# Editing a minibinder against a hemerythrin domain-containing protein

The target is a hemerythrin domain-containing protein from Gammaproteobacteria.

Target sequence: MRFHRRAPWTIVIGVPLLQRDHPVKNIFESLRESHDKQRRLLSALTDTHGDSDKREGLFAAVKAELVHHENAEERHFYVPLMEYDMTQEKARHSVAEHHEIDELIEEMEATDFSSPGWLNSAKKLEHLVTHHLEEEEQEVFQLAGRVLSDSEKTRLAGDYDQMMEDQADGSP

Starting binder sequence: MARISKEAEELYEDFRYFFYMFRIFVEIAEELKKTPNKESEIKLERLYKFFERFLKKFLKRLR

Computed backbone of the complex, before any changes:
């Protein structure tokens, strides 16, 4: 016979806090992992020397990571932040920069990978993304940290990481 | 004239932001039709309030 759990300690408000001492990732750590990957991929991309096959492969990886990150960040970070006046302007600015990044990616897709113009655009992309990431890490994360609870930070990391995994598997 | 051009640019950027957020709203709404999810319902409510505030602010600018 299975007995229903009505343990007295679950009713008592003053139950001792069981601190789960495990490395629980928060949303800022999840976002920084993606940011670090983007920096590495962009650095590798701009180091190419006219090898169009290598450029094409690296660019596909850059595009995938940027697009997947933007989608997950907008949905699981910026949407939750839209409720707070403190973060409104920074969220707007960051999302506008996502659009600028997307436009440059589209431009590069239409450009010959071996051309000098393509490499100039790749360097512009690295600059634009790096600047965008620094603004988020220096300004947005600080404000978001003030308005999000610790439990929200943990849950959002799970949601973000799951969406990143789903997009990588081809399942949005 | 530069001031007018700057105001028009800011309005354009505000509208692009609205469009991006509305796309997310539609995506979440489509997911909810397939699978009920309380967290997604909360996100839709947040987005709805944002759209309401945005439209009120935008209409105020037209006056």
């Amino acid at each position: 016979m299975r007995f229903h759990r009505r343990a007295p300690w679950t009713i008592v408000i003053g139950v001792p806090l069981l601190q789960r001492d495990h490395p629980v990732k928060n949303i800022f750590e999840s976002l920084r992992e993606s940011h670090d990957k983007q920096r590495r991929l962009l650095s590798a991309l701009t180091d190419t020397h006219g090898d169009s096959d290598k450029r094409e492969g690296l660019f596909a990886a850059v595009k995938a990571e940027l697009v997947h990150h933007e989608n997950a960040e907008e949905r699981h970070f910026y949407v939750p932040l839209m409720e707070y006046d403190m973060t409104q302007e920074k969220a707007r600015h960051s999302v506008a920069e996502h659009h600028e990044i997307d436009e440059l990616i589209e431009e590069m897709e239409a450009t010959d990978f071996s051309s000098p113009g393509w490499l100039n655009s790749a360097k512009k992309l690295e600059h634009l993304v790096t600047h965008h990431l620094e603004e988020e890490e220096q300004e947005v994360f600080q404000l978001a940290g003030r308005v999000l609870s610790d439990s929200e930070k943990t849950r959002l990391a799970g949601d973000y990481d799951q969406m990143m995994e789903d997009q990588a598997d081809g399942s949005p | 004239m530069a001031r007018i051009s700057k105001e028009a640019e800011e309005l354009y950027e505000d509208f692009r932001y609205f469009f991006y957020m509305f796309r997310i709203f539609v995506e979440i709404a489509e997911e909810l039709k397939k699978t009920p999810n309380k967290e997604s319902e909360i996100k839709l409510e947040r987005l709805y309030k944002f759209f309401e505030r945005f439209l009120k602010k935008f209409l105020k600018r037209l006056r």

All structures and binding changes here are computed predictions, not measurements.

## Step 1: p.Ile28Tyr/p.Arg53Asn

If p.Ile28Tyr/p.Arg53Asn is introduced, the predicted verdict for binding is impairment, and the starting design remains the incumbent, the best so far. Binder Ile28 rests against target Arg75, while binder Arg53 hydrogen-bonds to the backbone of target Met82. Asparagine may be too short to keep that bond, but the variant cannot be placed reliably on the target, and either edit could be responsible.

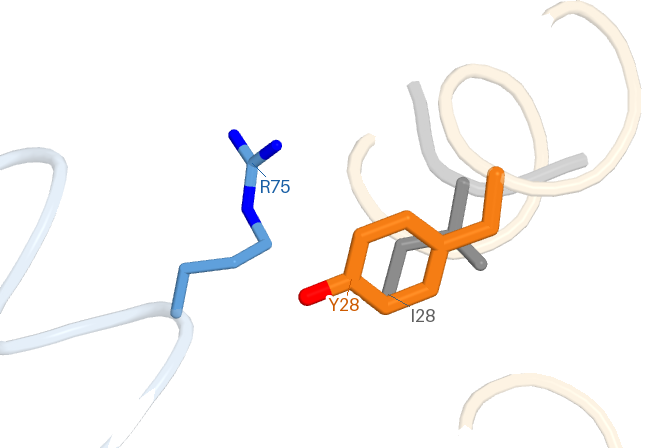
The p.Ile28Tyr edit beside target Arg75, with the old side chain gray, the new one orange and the target's residues blue. In every panel, a dashed line is a polar contact in that particular model; some don't hold up in repeat predictions, and the text doesn't count them.

## Step 2: p.Arg16Phe/p.Tyr17Met/p.Ile28Val/p.Leu47Lys

The modelled complex bearing p.Arg16Phe/p.Tyr17Met/p.Ile28Val/p.Leu47Lys is likely looser than the incumbent's. Its geometry is uncertain, but phenylalanine cannot keep binder Arg16's salt bridge to target Glu103. Lysine also brings a charge where binder Leu47 meets the target's nonpolar Val79 and Met82, plausibly a poor match.

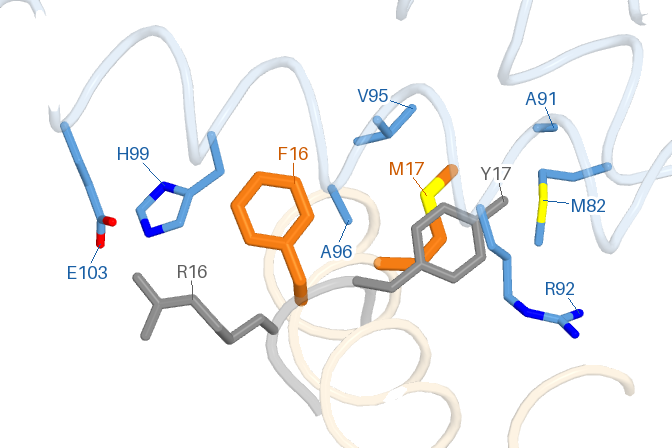
The p.Arg16Phe/p.Tyr17Met edits with target Met82, Arg92, Val95, His99 and Glu103.

## Step 3: p.Met21Phe

The p.Met21Phe mutant is expected to bind less avidly than the incumbent. Binder Met21 lies against target Met82 and Val95. A rigid ring may fit there less readily than a flexible chain, though no dependable structure confirms this.

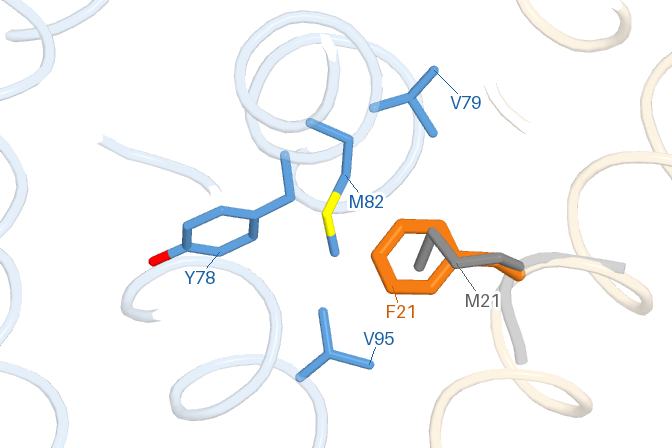
The p.Met21Phe edit among target Tyr78, Val79, Met82 and Val95.

## Step 4: p.Tyr17Trp/p.Met21Asn/p.Ile24Met/p.Phe50Leu

Within the binder, the p.Tyr17Trp/p.Met21Asn/p.Ile24Met/p.Phe50Leu change decreases predicted affinity. The original side chains together cover target Val79, Met82 and Val95. Polar asparagine seems ill suited to this greasy patch, but its effect is not isolated and the new contacts are unresolved.

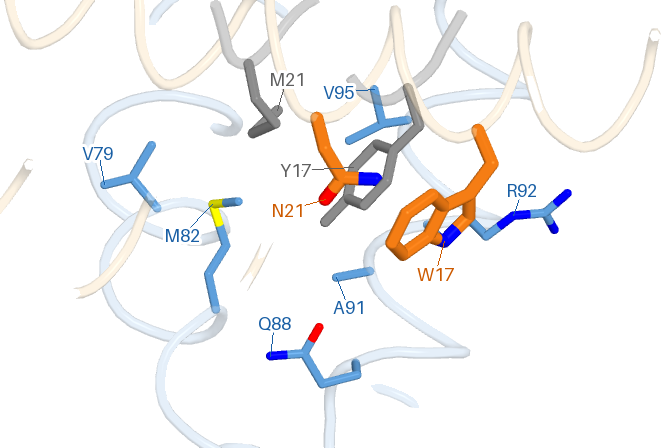
The p.Tyr17Trp/p.Met21Asn edits, laid onto the incumbent's pose, with target Val79, Met82, Arg92 and Val95.

## Step 5: p.Met21Val/p.Glu31Asp

If p.Met21Val/p.Glu31Asp is introduced, binding is predicted to suffer. No trustworthy arrangement emerges, but both edits shorten side chains. Valine may fall short of target Met82 and Val95, and aspartate may strain the salt bridge that binder Glu31 makes with target Arg75.

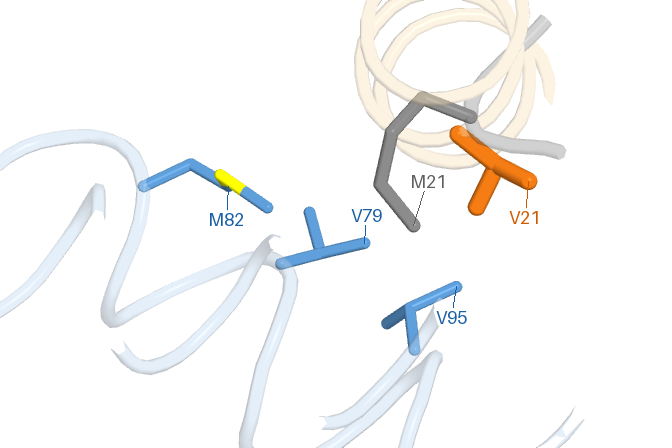
The p.Met21Val edit with target Val79, Met82 and Val95.

## Step 6: p.Glu39Ile

The computed complex with p.Glu39Ile is likely looser than the incumbent's. Binder Glu39, on the second helix, lies against target Arg155. An acid presumably suits that positive neighbour better than a hydrocarbon does, although isoleucine's placement is uncertain.

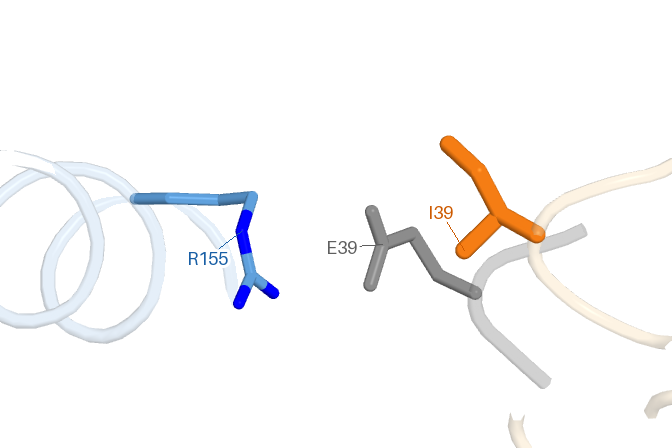
The p.Glu39Ile edit, laid onto the incumbent's pose, beside target Arg155.

## Step 7: p.Glu10Asp/p.Glu13Ile/p.Ile24Leu/p.Phe50His

The p.Glu10Asp/p.Glu13Ile/p.Ile24Leu/p.Phe50His mutant should, by prediction, bind less avidly than the incumbent. Both binder glutamates only graze target Arg92, whereas binder Ile24 meets target Glu74 and Val79, and binder Phe50 meets target Met82. Histidine may be too polar for that last contact, but without a reliable structure the cause stays open.

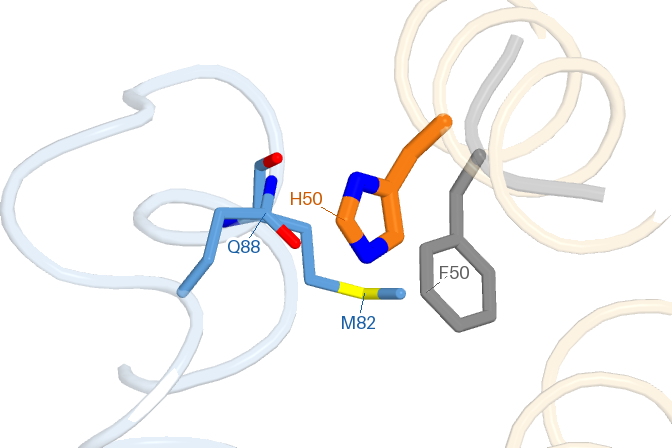
The p.Phe50His edit, laid onto the incumbent's pose, with target Met82 and Gln88.

## Step 8: p.Leu47Tyr/p.Phe50Leu

Within the binder, p.Leu47Tyr/p.Phe50Leu lowers computed affinity. Both original residues touch target Met82, and binder Leu47 also touches target Val79. Tyrosine could crowd this patch, though the variant docks too uncertainly to tell.

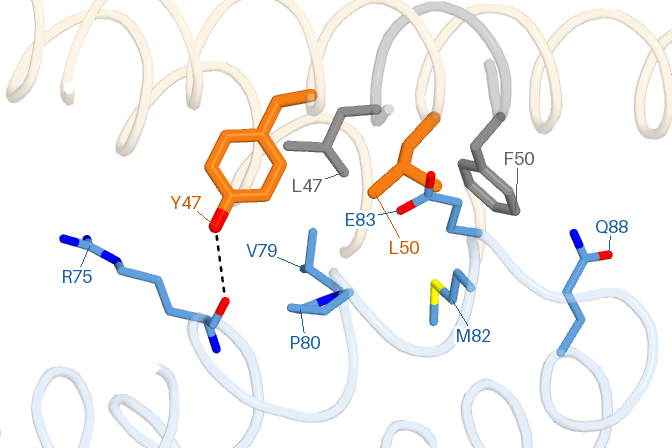
The p.Leu47Tyr/p.Phe50Leu edits with target Val79, Pro80, Met82 and Glu83.

## Step 9: p.Arg16Leu/p.Tyr17Met

If p.Arg16Leu/p.Tyr17Met is introduced, the predicted verdict is a large improvement, and this variant becomes the incumbent. Binder position 16 gives up a hydrogen bond to target His99 and a salt bridge to target Glu103, and its leucine settles against target Ala96 and His99. Binder Met17 keeps the tyrosine's contacts with target Ala91, Arg92 and Val95 and adds Met82.

Nearby, binder Glu13 gains a salt bridge to target Arg92 and packing against Ala96, while binder Met21 and Lys43 lose target Val95 and Val79, respectively. Aliphatic side chains apparently suit this stretch of target helix well enough to outweigh the lost polar bonds, though neither edit can be credited alone. The p.Tyr17Met edit also appears in step 2, so a losing combination need not condemn all its members.

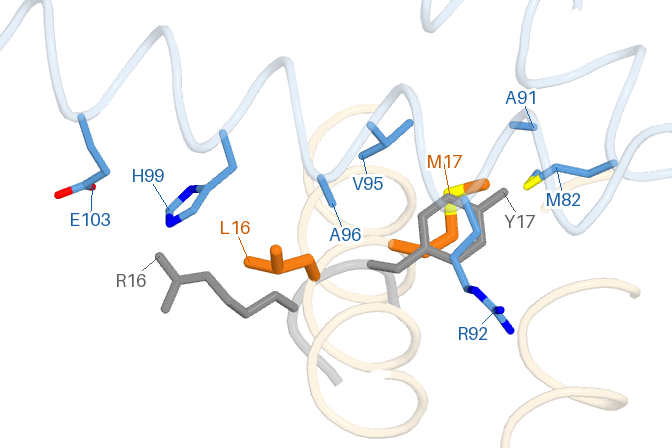
The p.Arg16Leu/p.Tyr17Met edits with target Met82, Arg92, Val95, Ala96, His99 and Glu103.

## Step 10: p.Tyr20Val

The modelled complex bearing p.Tyr20Val is likely tighter than the incumbent's, and the edit is carried forward. Binder Tyr20 lies against target Glu74, Val95 and His99 and hydrogen-bonds to His99 and Asp102. Valine keeps only the packing against target Glu74 and Val95. Hydrogen bonds must compete with water, so these may have contributed little, and the smaller residue may let the helix seat more comfortably.

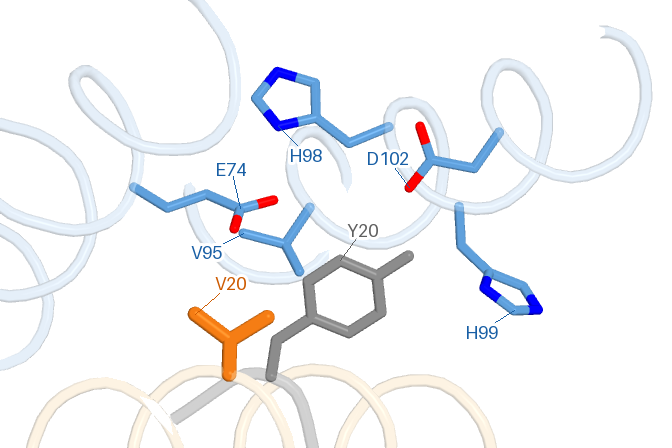
The p.Tyr20Val edit with target Glu74, Val95, His98, His99 and Asp102.

## Step 11: p.Met21Leu/p.Phe54Leu

The p.Met21Leu/p.Phe54Leu mutant is expected to bind less avidly than the incumbent. Leucine at binder position 21 keeps target Val79 but loses Met82, and binder Val20 parts from target Val95. Binder Leu54 reaches target Met82, where phenylalanine had no steady contact, but this seemingly fails to compensate.

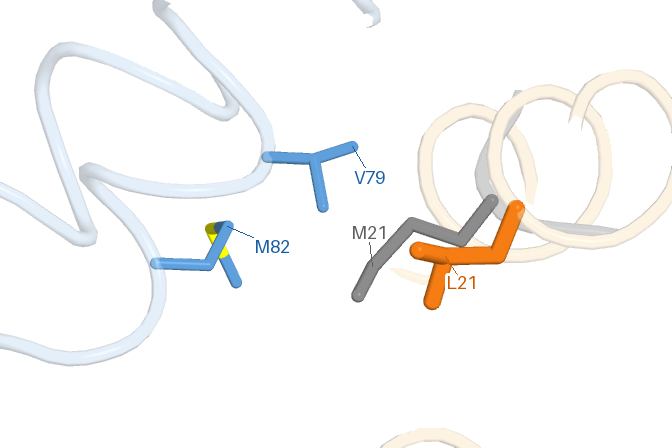
The p.Met21Leu edit with target Val79 and Met82.

## Step 12: p.Glu31Lys/p.Leu47Met

Within the binder, p.Glu31Lys/p.Leu47Met sharply decreases predicted affinity. Binder Glu31's salt bridge to target Arg75 disappears, as does binder Leu47's glancing contact with target Val79, and neither replacement finds a partner. Packing on target Val95 and Met82 also thins. Charge reversal near the arginine is the likelier cause, although it is not tested alone.

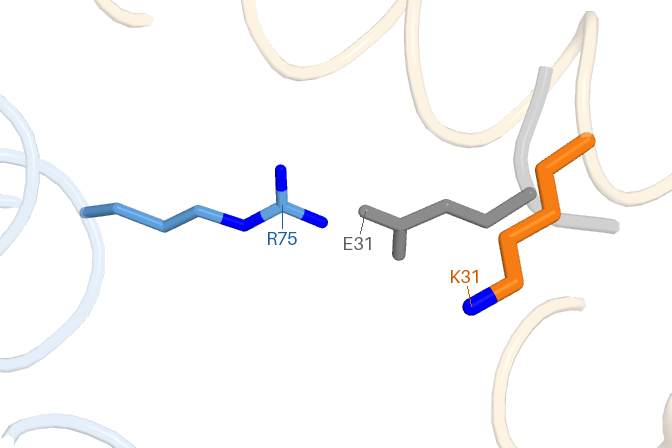
The p.Glu31Lys edit beside target Arg75.

## Step 13: p.Glu13Lys/p.Met21Phe/p.Glu27Lys/p.Glu31Gln

If p.Glu13Lys/p.Met21Phe/p.Glu27Lys/p.Glu31Gln is introduced, the computed verdict is impairment. Binder positions 27 and 31 both lose salt bridges to target Arg75, position 21 loses target Met82, and position 13 moves from target Ala96 to Arg92. The binder shifts, bringing its Lys43 near the like-charged target Arg75. A new salt bridge from binder Glu10 to target Arg92 appears insufficient to offset this.

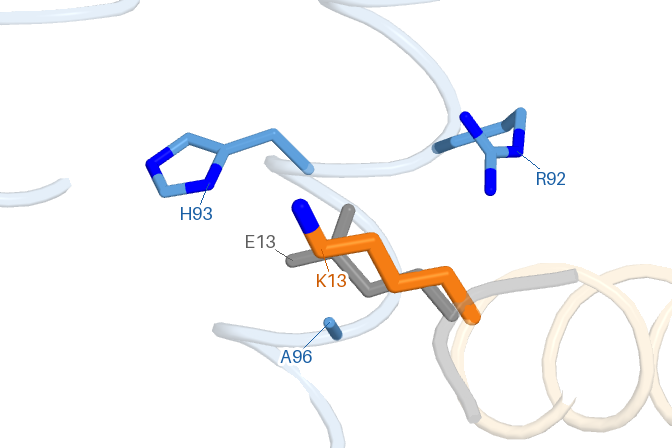
The p.Glu13Lys edit with target Arg92, His93 and Ala96.

## Step 14: p.Ile28Tyr

The predicted complex with p.Ile28Tyr is likely looser than the incumbent's. Tyrosine leans on target Arg75, which isoleucine now only brushes, but the binder shifts. Its Phe50 and Arg53 gain contacts with target Glu83, while its Met21 leaves target Met82. The local gain may come at the expense of central packing.

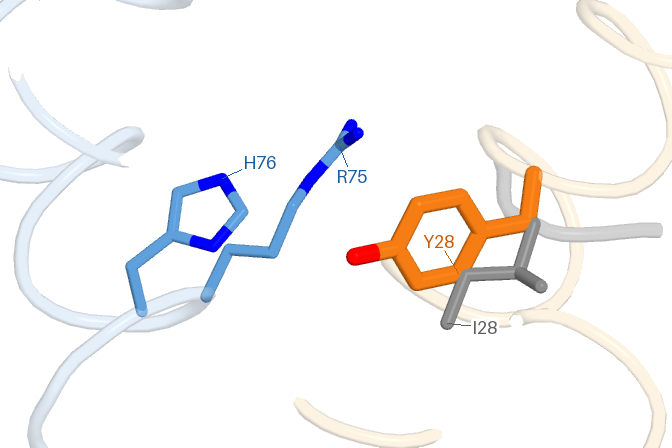
The p.Ile28Tyr edit with target Arg75 and His76.

## Step 15: p.Leu16Met/p.Ile28Tyr/p.Arg46Ala/p.Phe50Leu

The p.Leu16Met/p.Ile28Tyr/p.Arg46Ala/p.Phe50Leu mutant is expected to bind more avidly than the incumbent, and replaces it. Binder Met16 keeps target Ala96 and His99, binder Tyr28 leans on target Arg75, and alanine at binder position 46 sacrifices only a marginal contact with target Glu83. Binder Leu50 nestles against target Val79, Met82 and Glu83, where phenylalanine merely skimmed Met82. Binder Lys43 also gains a salt bridge to target Asp159.

Leucine's fit is a tempting explanation, but the same edit appears in the losing steps 4 and 8, and p.Ile28Tyr loses alone. The gain can be assigned only to the combination.

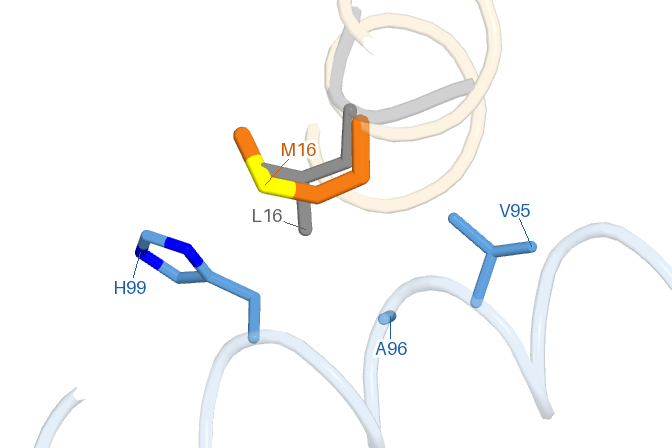
The p.Leu16Met edit with target Val95, Ala96 and His99.

## Step 16: p.Arg23Phe/p.Phe54Glu

Within the binder, p.Arg23Phe/p.Phe54Glu reduces modelled affinity. Target Glu74 loses its salt bridge with binder Arg23 and its packing with binder Ile24, and the new phenylalanine finds no lasting contact. Glutamate at binder position 54 keeps target Met82 but trades packing on Arg92 for a hydrogen bond to Gln88. Either the lost ion pair or a charge beside methionine could explain the decline.

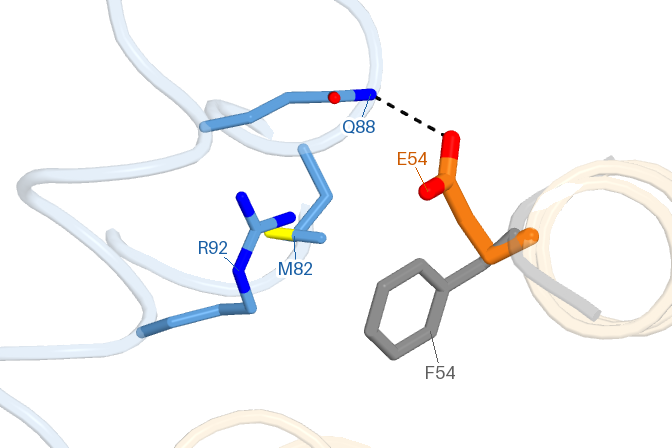
The p.Phe54Glu edit with target Met82, Gln88 and Arg92.

## Step 17: p.Leu50Asp

If p.Leu50Asp is introduced, the predicted verdict is severe impairment. Binder Leu50 covers target Val79, Met82 and Glu83, whereas aspartate scarcely reaches Val79 and Glu83. This single edit probably costs twice, by removing hydrophobic packing and by placing one acid near another.

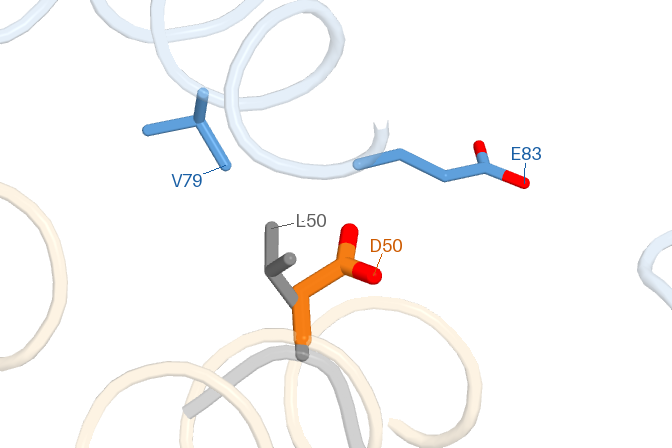
The p.Leu50Asp edit, with the old binder laid onto the new pose, beside target Val79 and Glu83.

## The resulting design

The best design comes from step 15 and is predicted to bind far better than the start. Its net edits are p.Arg16Met/p.Tyr17Met/p.Tyr20Val/p.Ile28Tyr/p.Arg46Ala/p.Phe50Leu, and its interface is modelled with confidence.

Final binder sequence: MARISKEAEELYEDFMMFFVMFRIFVEYAEELKKTPNKESEIKLEALYKLFERFLKKFLKRLR

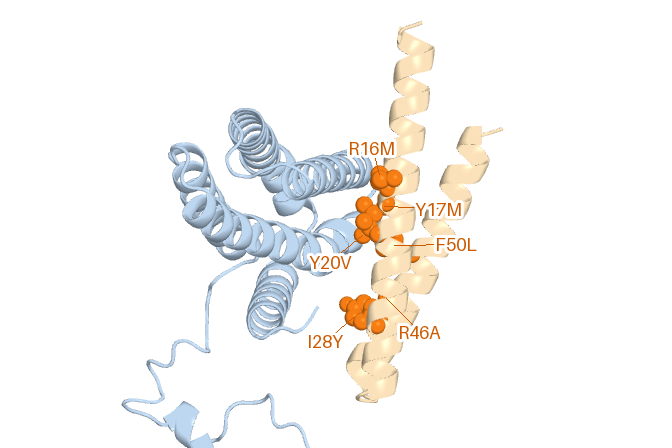
The whole final complex, with the target pale blue, the binder pale orange and side chains that differ from the start as orange spheres.

## What this target wants from a binder

The predictions favor aliphatic side chains over the target's Val79, Met82, Val95 and Ala96. On the binder, that means leucine or methionine at 16, methionine at 17 and 21, compact valine at 20 and leucine at 50. Every variant replacing binder Met21 fares worse, although only phenylalanine is tested alone.

Around this core, they favor complementary charges: binder Glu27 and Glu31 for target Arg75, binder Arg23 for target Glu74, and binder Asp14 for target Arg92. In the final model, binder Lys43, Arg53 and Lys57 also pair with target Asp159, Glu83 and Asp85, respectively.

They disfavor aspartate at binder position 50 and combinations that strip target Arg75 or Glu74 of their partners. Polar bonds to target His99, Asp102 and Glu103 appear expendable, while tyrosine at binder position 28 is favored only as part of one combination.